Q: How does a nanobody grip a site where exposed aromatic and aliphatic side chains on strands lie beside proline-containing loops and scattered polar groups? That is the problem posed by this bacterial glyoxalase/bleomycin resistance protein/dioxygenase.

Target: MGSPFTTSGALSWHELTSNHCEDSITFYGEVFGWEFKTIHLGHGPYHIIENQGVAIGGITPNPCPKQTSHWTGYITVEDVDSVAIKAKSLGGELLYGPEDIPRVGRFCWIKDPQGAIIAAISYLKSAVDDDNKTV

Starting nanobody: QVQLQESGGGLVQPGGSLRLSCIASGRTSGIRSNGWFRQVPGKERTFVSGIDLFLDDTYYVNSVKGRFTISRDRAKNTVYLQMNSLKPEDTAVYYCAAVLPLFSGGYWGQGTQVTVSS

Predicted starting complex, target first:
Amino acid sequence: MGSPFTTSGALSWHELTSNHCEDSITFYGEVFGWEFKTIHLGHGPYHIIENQGVAIGGITPNPCPKQTSHWTGYITVEDVDSVAIKAKSLGGELLYGPEDIPRVGRFCWIKDPQGAIIAAISYLKSAVDDDNKTV
Amino acid sequence: QVQLQESGGGLVQPGGSLRLSCIASGRTSGIRSNGWFRQVPGKERTFVSGIDLFLDDTYYVNSVKGRFTISRDRAKNTVYLQMNSLKPEDTAVYYCAAVLPLFSGGYWGQGTQVTVSS
Repeated sequence: MGSPFTTSGALSWHELTSNHCEDSITFYGEVFGWEFKTIHLGHGPYHIIENQGVAIGGITPNPCPKQTSHWTGYITVEDVDSVAIKAKSLGGELLYGPEDIPRVGRFCWIKDPQGAIIAAISYLKSAVDDDNKTV
Repeated sequence: QVQLQESGGGLVQPGGSLRLSCIASGRTSGIRSNGWFRQVPGKERTFVSGIDLFLDDTYYVNSVKGRFTISRDRAKNTVYLQMNSLKPEDTAVYYCAAVLPLFSGGYWGQGTQVTVSS
């Protein structure tokens, strides 16, 4: 069984949009024993979530704090464009994309017919073979 | 990278109006959300209004509800804050913020001064 970044249908990245990132880091560090690596993108922090040295997600600040803090899951797929077409044909809505992320891959956000949100992502081989999810 | 530039601040009398603009440049595709915050000297930034661009939902702090309106122009990568019925307590430096998903974090502009006085 391959890594979640190459296994079609696997949940490979979990991104928390948080109203209070430092408090979230403390909470999830205590609850799940996760570790965090903060990277700086020249304009603000992104907190990579690591479990036993493996990057599994990130925490980013929420610029709309009246919106409740929430997680977004990313499902690995082989072809994001085909998934987007299929999701729409089954009553889903594309909230964003498909769109490329330089050096990472291609993604879209989907609202299912029941109103739940999930994302699909296809990773570039170089992003998977490298030290994954570090910028 | 994303750069945010606020404009539209100034001096206005109580009851007046201003329209703030937040123009995004650089890697602007995929901006998930924009927020407007304001800061009075000696105090922390506080939320004013925001828009989730994926869901097209808008949010307001209670003190500005009904007076301020957030909107967007997708073609110009611009988010606006229309500020009507301005009060002296709205005096602050107004900052635009943005977040993008996946390894992008949050971004802030440099701020624009709004002064409401007679």

A: It has to cover greasy surface while leaving buried polar groups with partners. Nothing here is measured; all structures and effects on binding come from a model. Numbering runs sequentially along each chain, with no antibody scheme.

Q: The binder's Phe103, in CDR3, rests against the target's Trp13, Val104, Lys133 and Val135. Does glutamine in its place help or hurt?

A: It hurts, by prediction. Gln103 finds no steady partner, and the binder's Leu102 loses the target's Phe107. A polar amide probably cannot replace the ring's nonpolar packing.

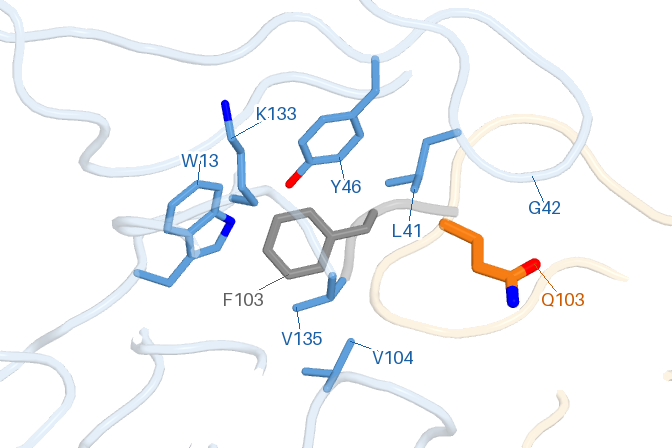
Glutamine in place of Phe103 near the target's Trp13, Val104 and Val135, with the old side chain gray, the new one orange and target residues blue. These views use one predicted model apiece and draw its polar contacts as dashes; only those that persist from model to model count as bonds in the text.

Q: The binder's Ser33, in CDR1, touches the target's Pro63, and Leu102 sits among the target's Trp13, Tyr74, Ile101, Phe107 and Ile121. How is binding affected by phenylalanine at both positions, plus glycine in place of Phe103?

A: Very negatively, in the prediction. No reliable pose emerges. A ring may crowd the space that leucine fills, but the three substitutions cannot be separated.

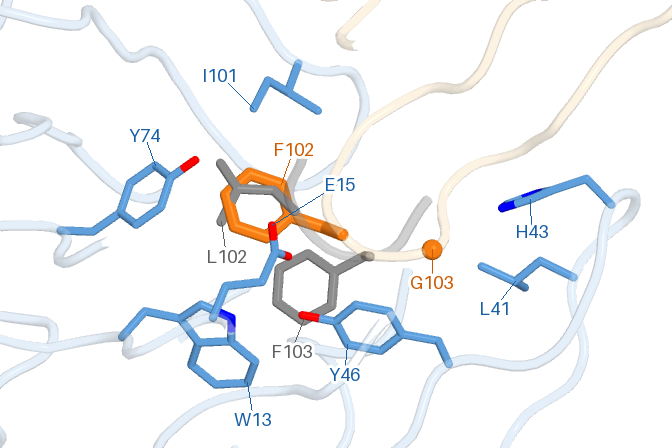
Phenylalanine in place of Leu102 and glycine in place of Phe103, with the target's Trp13, Tyr74 and Ile101.

Q: The binder's Ser29 hydrogen-bonds to the target's Glu99, and Leu55 in CDR2 lies against the target's Leu95 and Ile117. Is binding better with glutamate in place of Ser29, asparagine in place of Ser33 and isoleucine in place of Leu55, or not?

A: Not better; it is predicted to be about unchanged. Asn33 meets the target's Pro63 and Cys64 and bonds to Gln67, while Glu29 leans on Tyr96. Ile55 only grazes the target's Lys111, and the binder's Arg32 loses its bond to His70. Gains and losses may cancel.

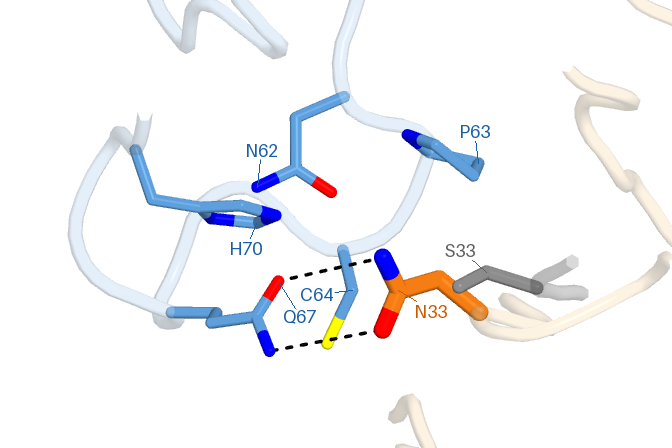
Asparagine in place of Ser33, with the target's Pro63, Cys64 and Gln67.

Q: Gly106 in CDR3 only brushes the target's His43 and Gly44. Does threonine there make a better or a worse binder?

A: Neither; predicted binding stays comparable. Thr106 merely skims the target from Leu41 to Gly44, apparently adding little. The starting design remains the current lead.

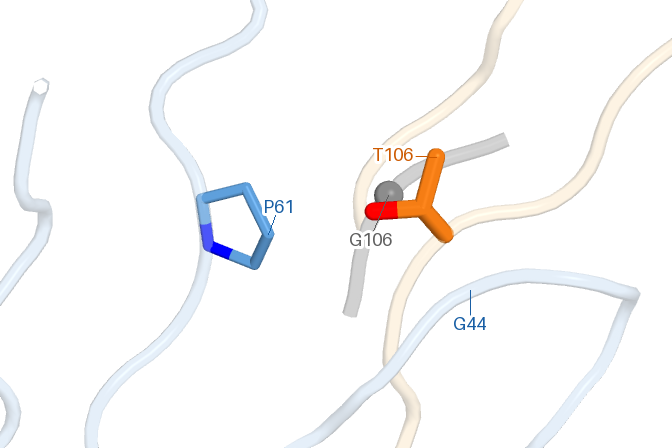
Threonine in place of Gly106, with the target's Gly44 and Pro61.

Q: In CDR3, Val99 touches the target's Pro63 and Pro101 touches its Phe107. Tell me if leucine in place of Val99, valine in place of Pro101 and glycine in place of Phe103 compromise binding.

A: They don't; they strengthen it in the model, and all three enter the current lead. Val101 keeps the target's Phe107, while Leu99 and Gly103 make only glancing contact. The binder's Gly106 gains a backbone bond to Leu41, and Ser29 bonds to the backbone of Asp100, though Leu102 loses Ile101 and Phe107. The loop may settle differently without its proline and bulky ring, but no single substitution can take the credit.

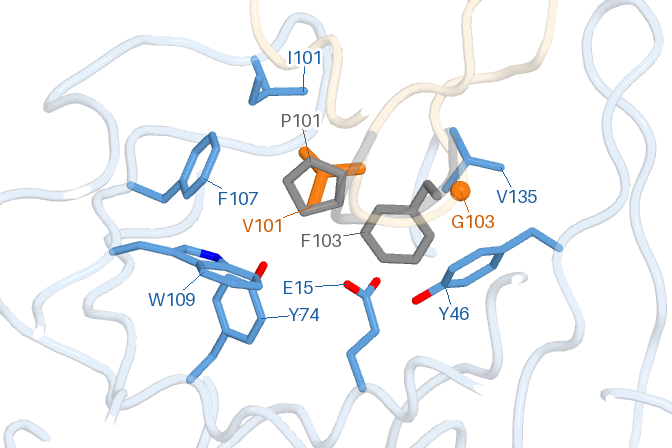
Glycine in place of Phe103 and valine in place of Pro101, with the target's Glu15, Tyr46 and Phe107.

Q: Asp57 in CDR2 contacts the target's Cys64 and hydrogen-bonds to Gln67. If I introduce arginine there, does binding go down?

A: No, it is expected to hold about steady. Arg57 gives up those contacts and lies near the target's similarly charged Lys111. The contacts don't explain why this costs so little. Aspartate stays.

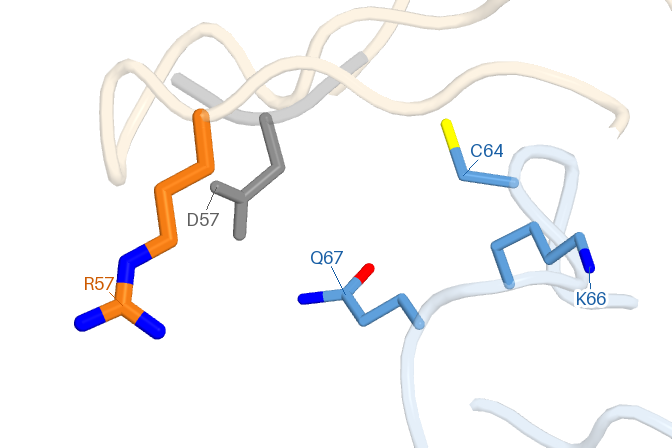
Arginine in place of Asp57, with the target's Cys64, Lys66 and Gln67.

Q: The binder's Gly106 now makes backbone hydrogen bonds with the target's Leu41 and His43. Does threonine in its place help or hurt in this setting?

A: It helps, the model says, and joins the current lead. Thr106 bonds to the backbone of the target's Pro61. The binder's Phe37 regains Pro63, and Leu102 recovers Ile101 and Phe107 while losing Trp13. This substitution was neutral earlier, so its value seems to depend on the altered CDR3 around it.

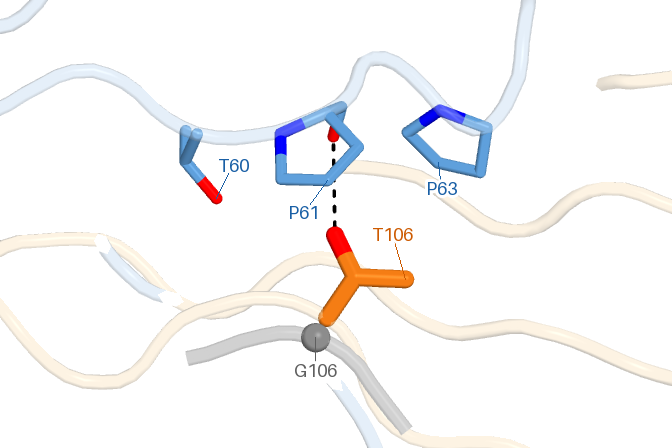
Threonine in place of Gly106 near the target's Thr60, Pro61 and Pro63, with the old binder laid onto the new pose.

Q: The binder's Arg32 bonds to the target's His70 and lies against Trp109, Ile51 scarcely reaches Cys64, and Leu55 covers Leu95 and Ile117. How is binding affected by lysine in place of Arg32, methionine in place of Ile51 and tryptophan in place of Leu55?

A: Negatively, and by a large predicted margin. Lys32 keeps both partners and Met51 remains peripheral, but Trp55 leaves the aliphatic patch for the target's His70. The binder's Tyr59 also loses Cys64. The bulky indole is a plausible cause, though this mutant doesn't isolate it.

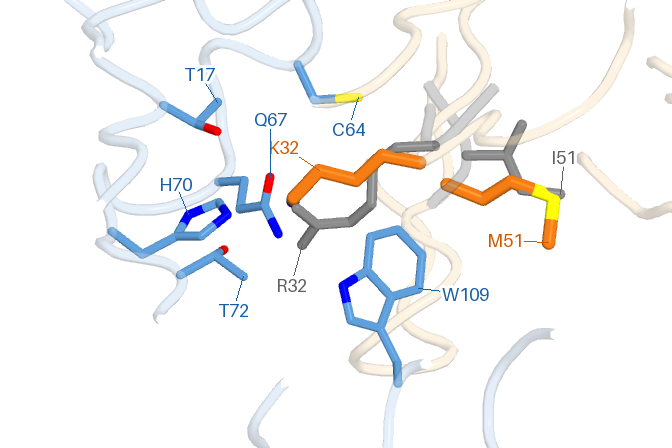
Lysine in place of Arg32 and methionine in place of Ile51, with the target's Cys64, His70 and Trp109.

Q: Phe54 in CDR2 nestles among the target's Tyr96, Phe107 and Trp109. Is binding better with methionine there, or not?

A: It is predicted to be worse. Met54 keeps Trp109 but shifts toward the target's His70 and Thr72, and the binder's Leu55 loses Leu95 and Ile117. A flexible chain probably fits the aromatic cluster less well than a flat ring.

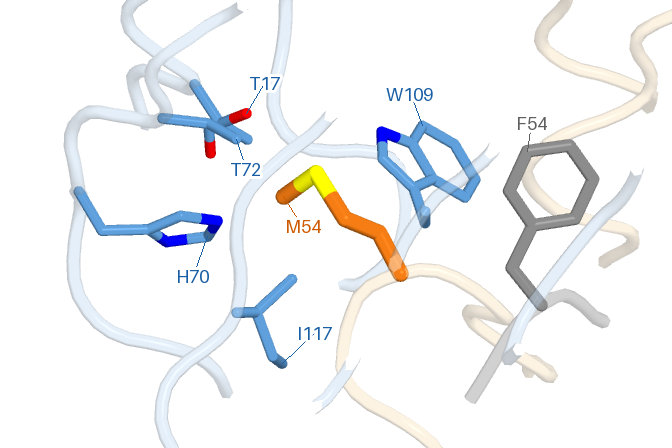
Methionine in place of Phe54 near the target's His70, Thr72 and Trp109, with the old binder laid onto the new pose.

Q: Does threonine in place of that same Phe54 make a better or a worse binder?

A: A far worse one by prediction, with no dependable pose. Short, polar threonine presumably leaves the aromatic cluster uncovered, where methionine at least offers nonpolar bulk.

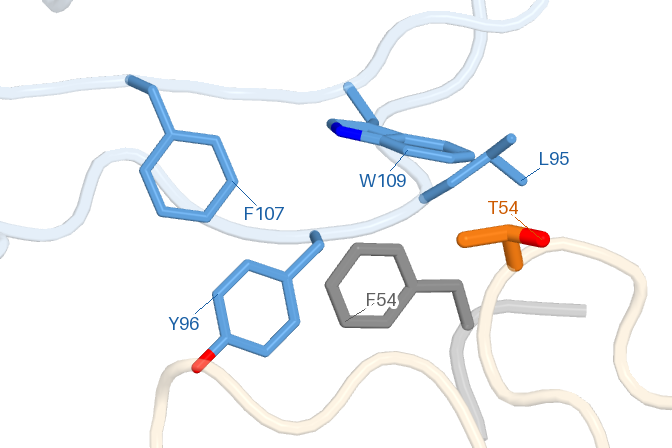
Threonine in place of Phe54 near the target's Tyr96, Phe107 and Trp109, with the mutant laid onto the earlier design's pose.

Q: Gly105 in CDR3 lightly touches the target's Leu41, Tyr46 and Thr60. Tell me if glutamate there compromises binding.

A: Yes, predicted binding is severely compromised, and the model cannot place the binder with confidence. There may be no room for a charged side chain, or the loop may need glycine's backbone freedom.

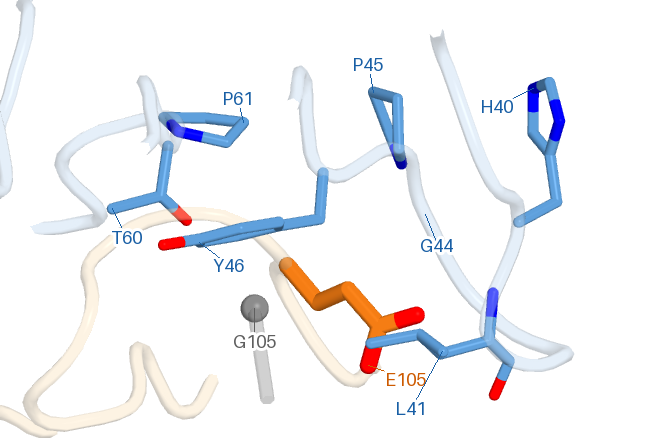
Glutamate in place of Gly105 near the target's Leu41, Tyr46 and Thr60, with the mutant laid onto the earlier design's pose.

Q: Asp52 in CDR2 hydrogen-bonds to the target's Gln67. If I introduce leucine there, does binding go down?

A: Yes, it drops sharply in the model. Leu52 touches Cys64 and Gln67 but cannot make that bond. In CDR1, Ser29 loses its bond to the target's Asp100 and Gly30 its bond to Tyr96, suggesting that the aspartate helps position the wider interface.

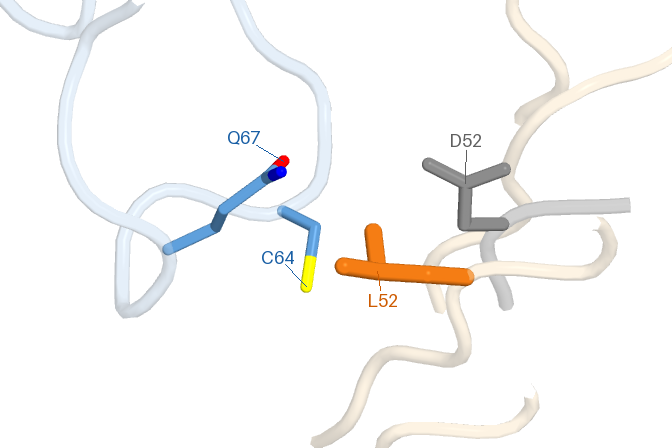
Leucine in place of Asp52, with the target's Cys64 and Gln67.

Q: The binder's Tyr59 lies along the target's Cys64, Lys66 and Gln67. Does glutamine in its place help or hurt?

A: It is predicted to hurt. Gln59 touches Pro65 and Lys66 and bonds to the latter's backbone, but the binder's framework Phe47 loses Cys64 and Lys66. The new bond apparently does not repay the loss of a broad ring against this loop.

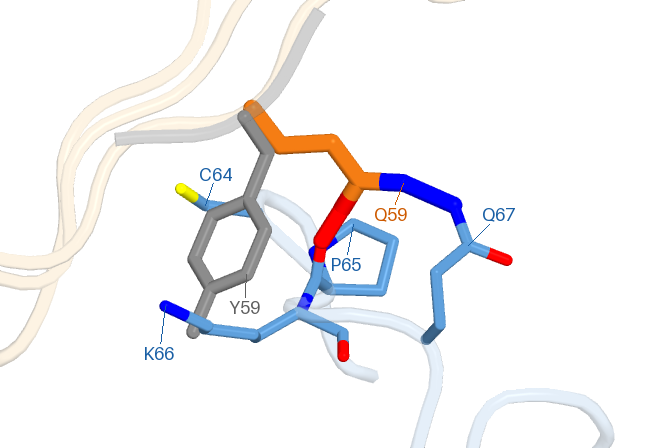
Glutamine in place of Tyr59, with the target's Cys64, Pro65, Lys66 and Gln67.

Q: The binder's Val101 presses on the target's Phe107. How is binding affected by methionine there?

A: Very negatively, as modelled. Met101 reaches the target's Trp109 instead, and the binder's Thr106 loses its bond to Pro61. The longer chain may displace CDR3 at a spot that accommodates compact proline or valine.

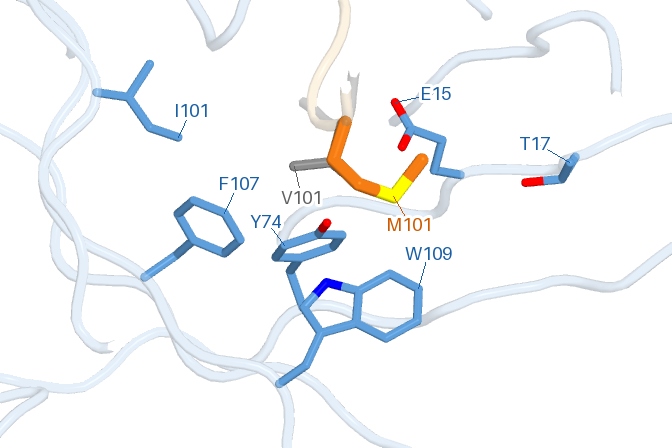
Methionine in place of Val101, with the target's Phe107 and Trp109.

Q: In the current lead, Ser33 hardly reaches the target's Pro63 and Cys64. Is binding better with tryptophan there, or not?

A: Better, yes, by prediction, and it is carried forward. Trp33 lies against both residues, and the binder's Asn62 gains a bond to Lys66. The broad indole probably covers enough of this loop to outweigh lost contacts, including the binder's Phe37 with Pro63 and Thr106 with Pro61. It also cautions against blaming Phe33 for the earlier triple mutant.

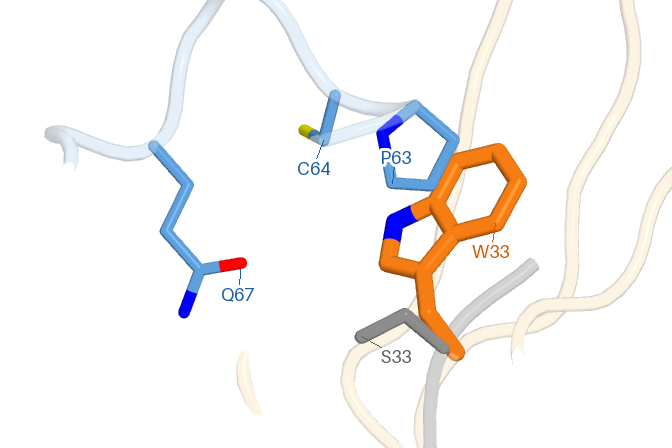
Tryptophan in place of Ser33, with the target's Pro63, Cys64 and Gln67.

Q: The binder's Tyr59 still lines the target's Cys64, Lys66 and Gln67, while the backbones of Gly103 and Thr106 bond to Glu15 and His43 respectively. Do tryptophan in place of Tyr59, serine in place of Gly103 and glutamine in place of Thr106 make a better or a worse binder?

A: A worse one, in the prediction. All those contacts survive, Ser103 adds the target's Tyr46, and Gln106 adds Pro61 and a bond to the backbone of Pro45. The contacts don't explain the decline.

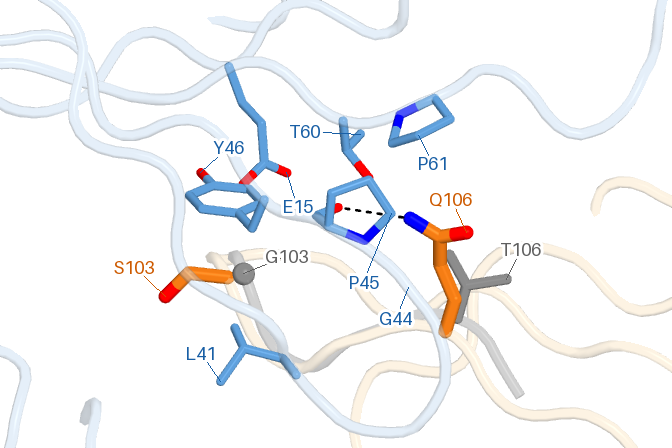
Glutamine in place of Thr106 and serine in place of Gly103, with the target's Glu15, Pro45, Tyr46 and Pro61.

Q: Which design comes out best overall?

A: The one carrying Trp33, Leu99, Val101, Gly103 and Thr106. It is predicted to bind far better than the start, with a confidently modelled interface.

Final nanobody: QVQLQESGGGLVQPGGSLRLSCIASGRTSGIRWNGWFRQVPGKERTFVSGIDLFLDDTYYVNSVKGRFTISRDRAKNTVYLQMNSLKPEDTAVYYCAALLVLGSGTYWGQGTQVTVSS

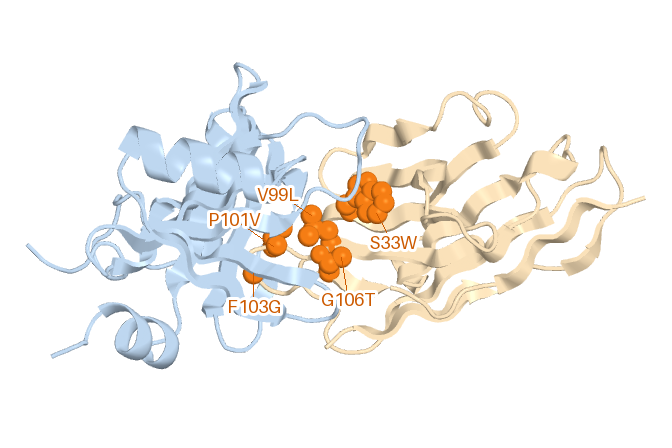
The whole final complex, with the target pale blue, the binder pale orange and side chains that differ from the start as orange spheres.

Q: What does this target want from a binder?

A: The predictions favor nonpolar cover for its strands: phenylalanine at binder position 54 against the target's Tyr96, Phe107 and Trp109, and a compact residue at 101 on Phe107. The best design also keeps Leu55 on the target's Leu95 and Ile117, and Leu102 among its Tyr74, Ile101, Phe107 and Ile121.

Along the target's loop from Pro63 to Gln67, they favor the binder's broad Trp33 and Tyr59 rings, with Asp52 as a hydrogen-bond partner for Gln67. In CDR3 they favor glycine at 105 and, alongside Leu99, Val101 and Gly103, threonine at 106.

They argue against methionine or threonine at 54, leucine at 52, glutamine at 59 or 103, a long chain at 101 and glutamate at 105. Extra contacts alone do not guarantee better predicted binding, and a substitution that is neutral in one loop setting may be useful in another.